Mutations in a minibinder against a YozE SAM-like domain-containing protein

The target is a YozE SAM-like domain-containing protein from Actinomycetaceae.

Target sequence, possibly a single domain of the protein: MNFYDWMIQTHHDGTGPASHLAADMEADFYTGPYTHQAILAHLHECGAIDACIETFEECWREYLTSPTRNRRSKRRPLKAPRPLIGRWEDSNQGTFLTLDKERQQALMEWIRTDLTHGRDWCSKTSYGLKHLFERDTGHYVTNAQFKDAMIIAGYQPKNIKALNHCYRLHPLSPAFNPERR

Starting binder sequence: SDDEEDEEEFKEFRADLIIEAFKQGNAELFNFPSDELREYVAYFKRRGNIKMARKVLEVLKAQ

All structures and binding effects described here are computational predictions, not measurements.

Design 1. Relative to the starting binder, mutating L to Y at position 17 and N to Y at position 26 is predicted to weaken binding greatly. In helix 1, binder L17 lies against target D148, I151 and I152. Tyrosine keeps these neighbors and hydrogen-bonds to D148 and the target's L84 backbone, but the binder shifts. Binder loop residue 26 trades its hydrogen bond to target Q104 for contact with L97. Either ring may be too bulky, and neither is kept.

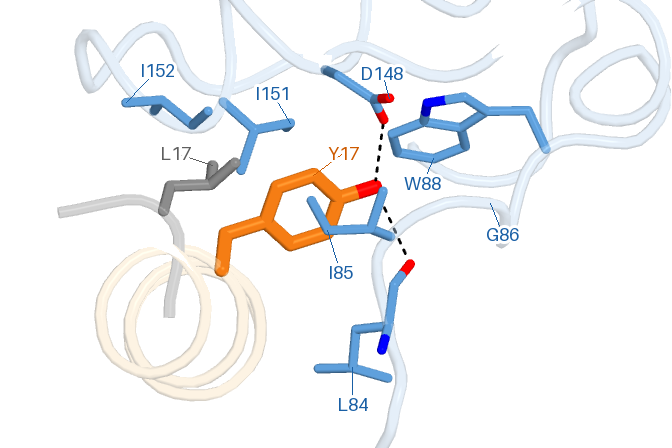
L to Y at position 17, with the old binder laid onto the new pose, the old side chain gray, the new one orange, and target residues including L84, D148 and I152 blue. Dashes in these pictures mark polar contacts in a single prediction; the discussion ignores those that don't recur across predictions.

Design 2. With D to N at position 16, L to Y at 17, E to D at 20 and N to F at 26, the binder is expected to grip the target far more loosely than the starting binder does. In helix 1, binder N16 loses the salt bridge to target R87 and meets L84, while binder residue 20 moves from target L97 to P83. Aromatic rings at binder positions 17 and 26 again accompany a shifted pose, suggesting a shared problem. The starting binder is retained.

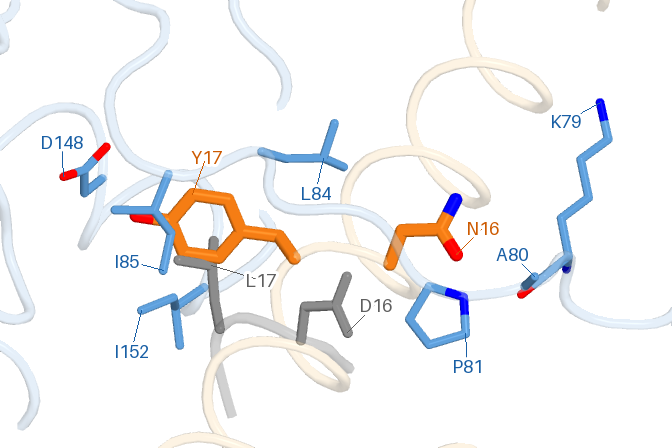
L to Y at position 17 and D to N at 16 near target L84, I85 and D148, with the old binder laid onto the new pose.

Design 3. Per the model, mutating F to H at position 10 and Q to T at position 24 severely impairs recognition of the target. In helix 1, binder F10 nestles against target I151 and G154 through P157, and binder Q24 touches target L97. The mutant cannot be placed reliably and is dropped. Losing the hydrophobic phenyl ring is a plausible but unproven cause.

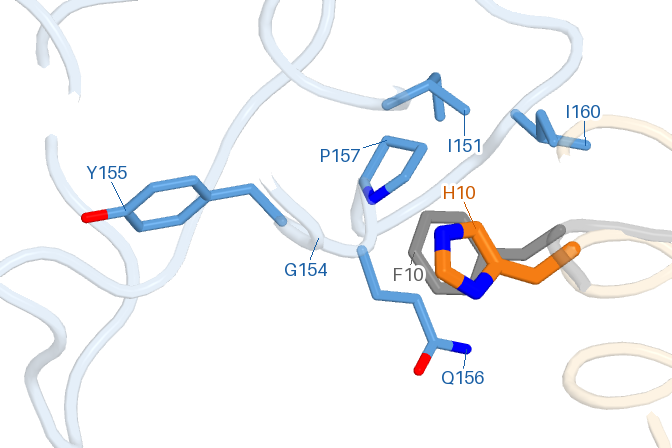
F to H at position 10, with target I151, Y155 and P157.

Design 4. Compared with the starting binder, a design with F to Y at positions 10 and 32 is predicted to bind far worse. Each mutation adds a hydroxyl to a packed binder ring: F10 beside target I151 and P157, and loop residue F32 beside target I152. Burying these polar groups may be costly, but there is no dependable modelled complex to confirm it. Both are discarded.

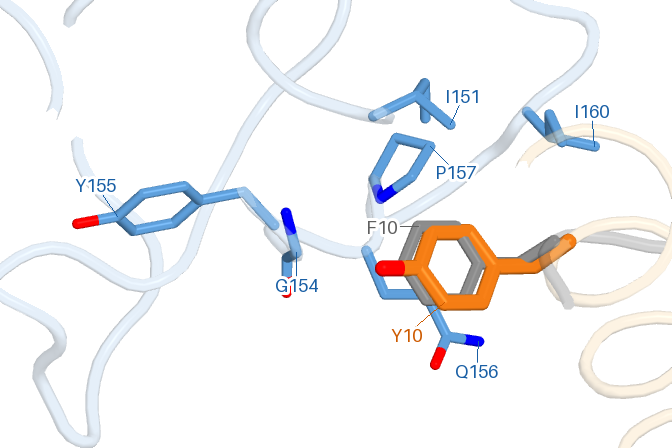
F to Y at position 10, with target I151, G154 and P157.

Design 5. Once F to H at position 13 and D to A at position 16 are made, the binder is expected to hold the target more tightly than the starting binder does. In helix 1, binder F13 touches target R87, W88 and I160. Histidine stays against R87 and W88, hydrogen-bonds to R87 and reaches I151. Binder A16 gives up the salt bridge to target R87 for contact with P81, and the shifted pose pairs binder R38 with target E26. A polar ring may suit this partly polar patch, although neither mutation is isolated. Both are carried forward.

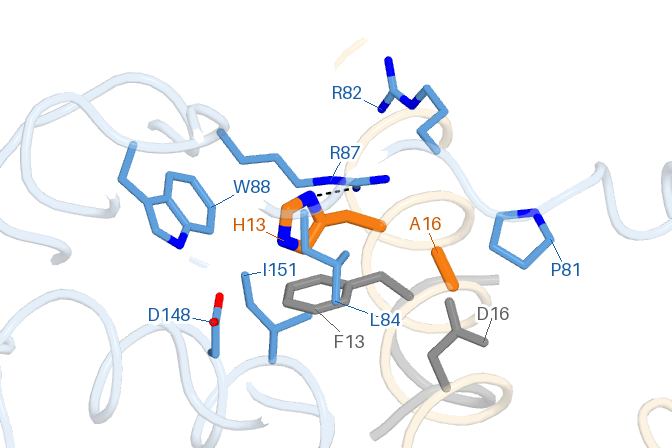
F to H at position 13 and D to A at 16 near target P81, R87 and W88, with the old binder laid onto the new pose.

Design 6. In the model, F to Y at position 10 with Y to F at position 43 impairs recognition relative to the best design so far, design 5. Binder Y10 keeps most of its packing and hydrogen-bonds to the target's G154 backbone, while binder F43, in helix 2, extends from target L78 to A80 and P81. However, binder H13 switches its hydrogen bond from target R87 to D148, and binder R14 loses packing against target I152. These changes may outweigh the gains, and the pair is dropped.

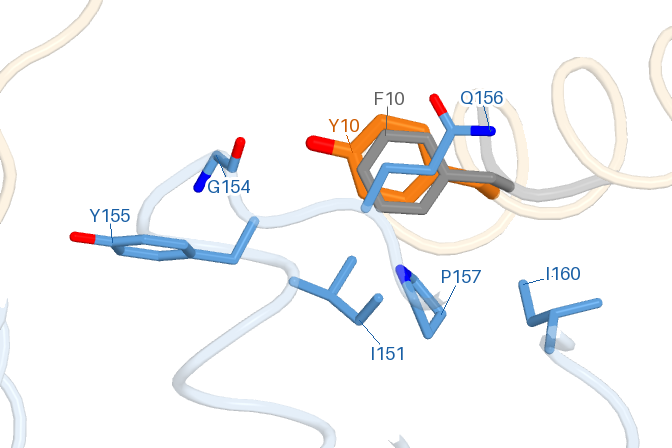
F to Y at position 10, with target G154 through P157.

Design 7. Relative to design 5, mutating F to L at position 30 and I to Y at position 50 is predicted to weaken binding. Binder loop residue F30 rests on target F96 and M108, and binder I50, in helix 3, on target F29. Neither replacement keeps a stable contact, and leucine may be too short to reach the hydrophobic patch. Neither mutation is kept.

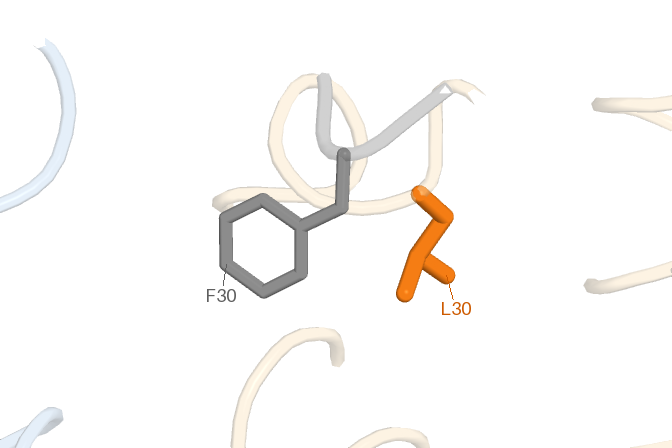
F to L at position 30, with the old binder laid onto the new pose and no target residue close enough to draw.

Design 8. With N to Y at position 26 and Y to D at position 43, the expected grip is far looser than that of design 5. Binder Y26 still touches target Q104 but loses the hydrogen bond to it and the contact with K101. Binder D43 leaves target L78, a poor partner for a charged group, and binder H13 separates from target R87 as the pose shifts. Either mutation could be responsible, and both are dropped.

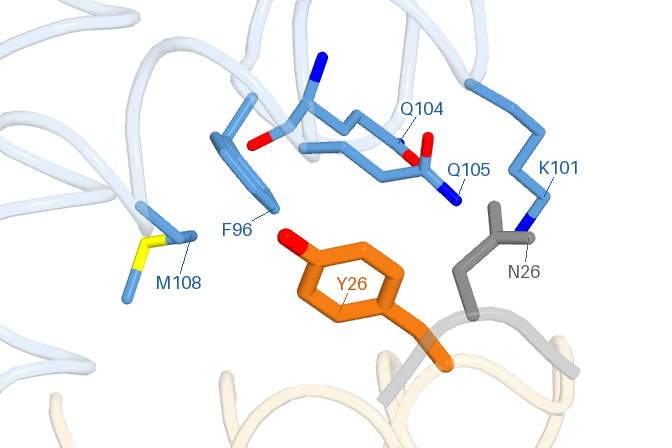
N to Y at position 26, with target K101, Q104 and Q105.

Design 9. Per the model, A to I at position 16 with L to K at position 17 strongly impairs recognition compared with design 5. Binder A16 touches target P81, and binder L17 lies among target L84, D148, I151 and I152. Lysine probably suits this largely hydrophobic site poorly despite the nearby aspartate, and isoleucine may add crowding. The mutant has no reliable placement to test either idea and is set aside.

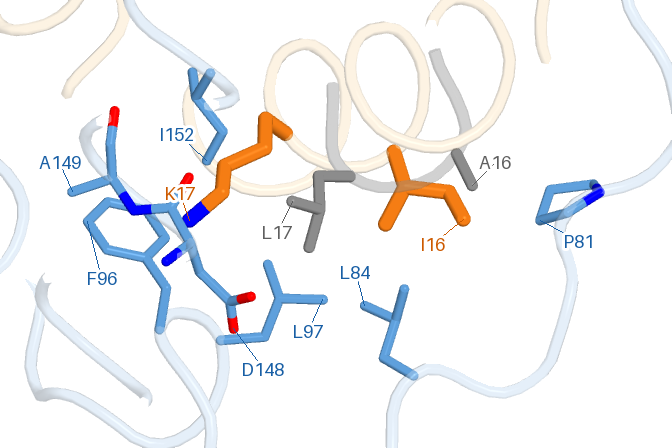
L to K at position 17 and A to I at 16 near target P81, D148 and I152, with the variant laid onto the earlier pose.

Design 10. Relative to design 5, a binder with N to L at position 26 and N to P at position 31 is predicted to bind better. Binder L26 forgoes the hydrogen bond to target Q104 and lies against K101 and Q104, plausibly along their nonpolar portions. Binder N31 only grazes target E109 and R112, and proline makes no lasting contact, so any benefit may come from stiffening the loop. Their contributions cannot be separated, and both are carried forward.

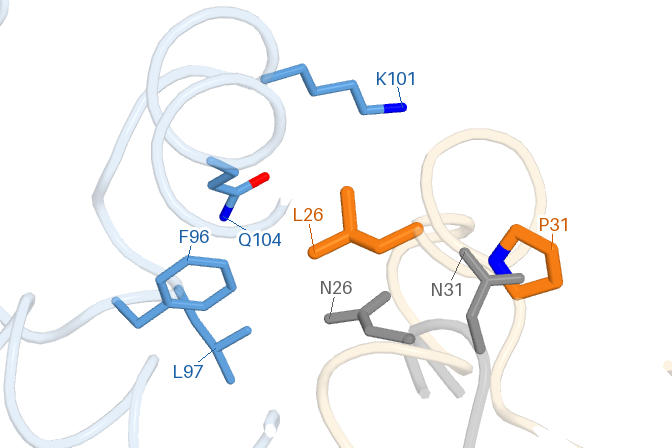
N to L at position 26 and N to P at 31, with target K101 and Q104 and the old binder laid onto the new pose.

Design 11. After E to D at positions 7 and 8, Q to M at 24 and I to V at 50, the binder is expected to grip far more loosely than the best design so far, design 10. Binder D7 gains a hydrogen bond to target Q156. Binder M24 stays on target L97 and bonds through its backbone to K101, while binder D8 and V50 lack stable contacts. The contacts do not explain the loss, though adjacent aspartates may destabilize helix 1. None of these mutations is kept.

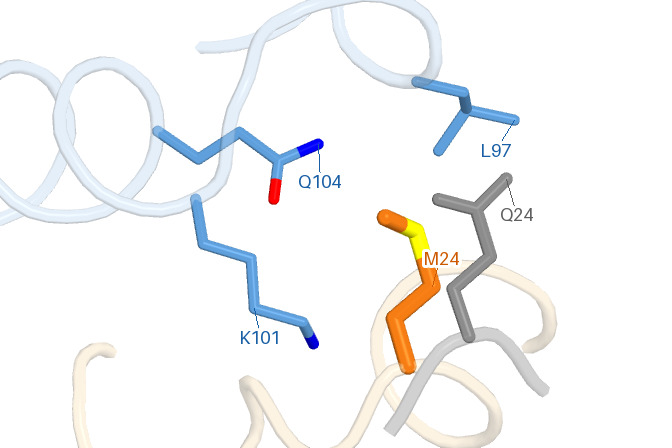
Q to M at position 24, with target L97, K101 and Q104.

Design 12. In the model, E to T at position 8, F to S at 10, L to V at 17 and I to F at 50 greatly impair recognition relative to design 10. Binder E8 and I50 have little or no target contact, whereas F10 and L17 both lean on target I151. Shrinking this pair probably removes central packing, although the mutant cannot be positioned with confidence. It is discarded.

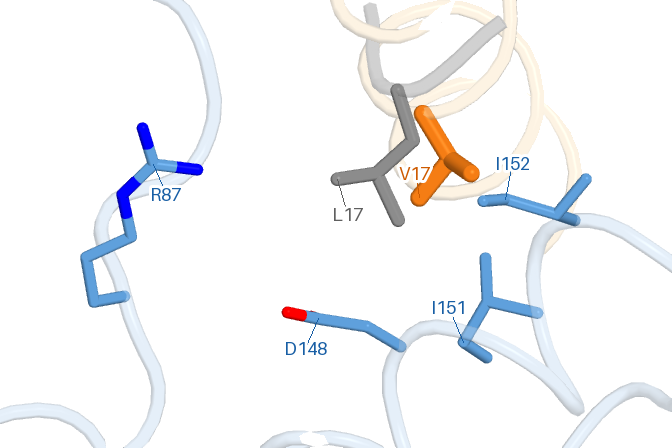
L to V at position 17 near target D148, I151 and I152, with the variant laid onto the earlier pose.

Design 13. Compared with design 10, mutating H to I at position 13 and I to K at position 50 is predicted to weaken binding. Binder H13 touches target I85, W88, I151 and I160, of which isoleucine retains only W88 and I160. Binder residue 50 has no persistent contact either way, so loss of the ring is the likelier cause. Design 10 is retained.

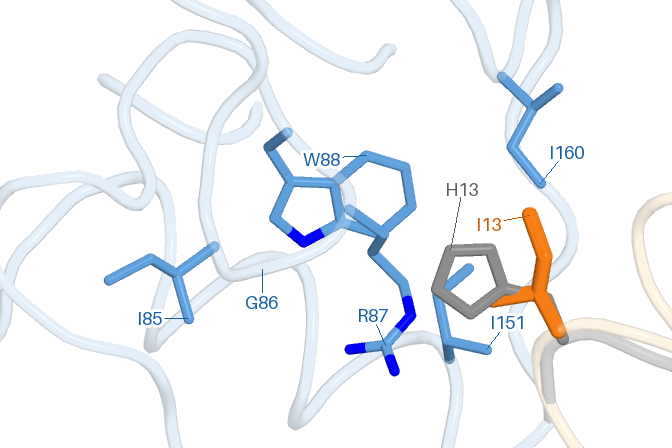
H to I at position 13, with target I85, W88, I151 and I160.

Design 14. With D to Q at position 6, E to D at 8, E to L at 9 and K to E at 51, the expected grip is tighter than that of design 10. Early in helix 1, binder D6 only brushes target Q156, whereas the longer glutamine hydrogen-bonds to target N159 and the I160 backbone. Binder L9 keeps the contact with target I160, now with a better-matched hydrophobic side chain. Binder D8 and E51, the latter in helix 3, make no stable contact. Positions 6 and 9 are thus plausible contributors, but neither is isolated. All four mutations are carried forward.

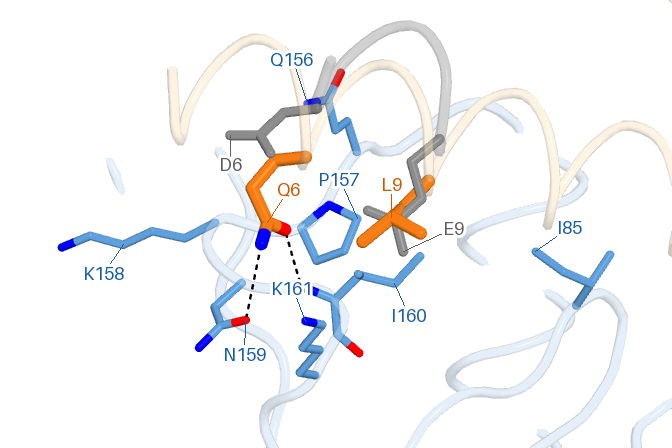
D to Q at position 6 and E to L at 9, with target Q156, N159 and I160.

Design 15. Per the model, D to E at position 3 with I to V at position 19 leaves recognition about as it is in design 14. Both are conservative changes at helix 1 positions that do not steadily engage the target before or after. Binder H13 loses a hydrogen bond to the target's L84 backbone, apparently at little cost. The mutations are not adopted.

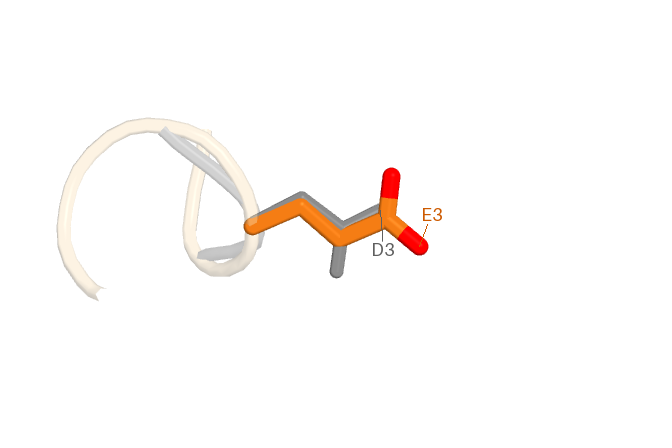
D to E at position 3, with the old binder laid onto the new pose and no target residue close enough to draw.

Design 14 is the best overall, with a confidently modelled interface and far better predicted binding than the starting binder. It combines the mutations of designs 5, 10 and 14.

Final binder sequence: SDDEEQEDLFKEHRAALIIEAFKQGLAELFPFPSDELREYVAYFKRRGNIEMARKVLEVLKAQ

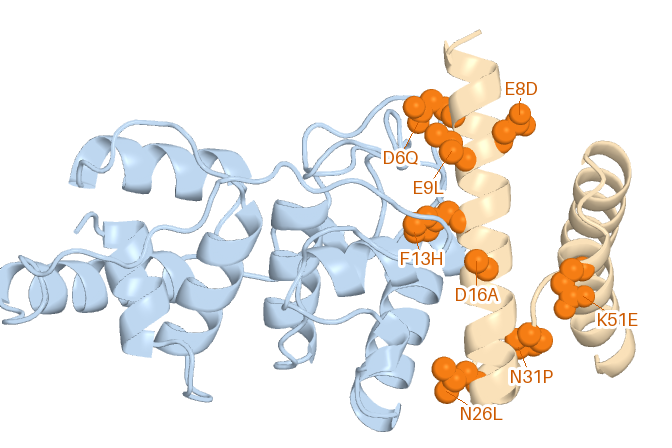
The final complex, with the target pale blue, the binder pale orange and side chains that differ from the start as orange spheres.

The predictions favor a binder whose first helix covers the target surface around I151 and I152, with phenylalanine at position 10, leucine at 17 and the unvaried R14 hydrogen-bonding to the target backbone. Around this core they favor histidine at 13 against target W88, a small alanine at 16, and glutamine at 6 and leucine at 9 beside target N159 and I160. In the binder loop, they favor leucine at 26 against target K101 and Q104, phenylalanine at 30 against target M108 and I152, and proline at 31.

The predictions disfavor polar or hydroxyl-bearing side chains at binder position 10, larger, smaller or charged ones at 17, aromatic rings at 26, and loss of the ring at 13 or 30. Added hydrogen bonds do not by themselves ensure better predicted binding. Because every design changes several residues, each positional preference remains an inference.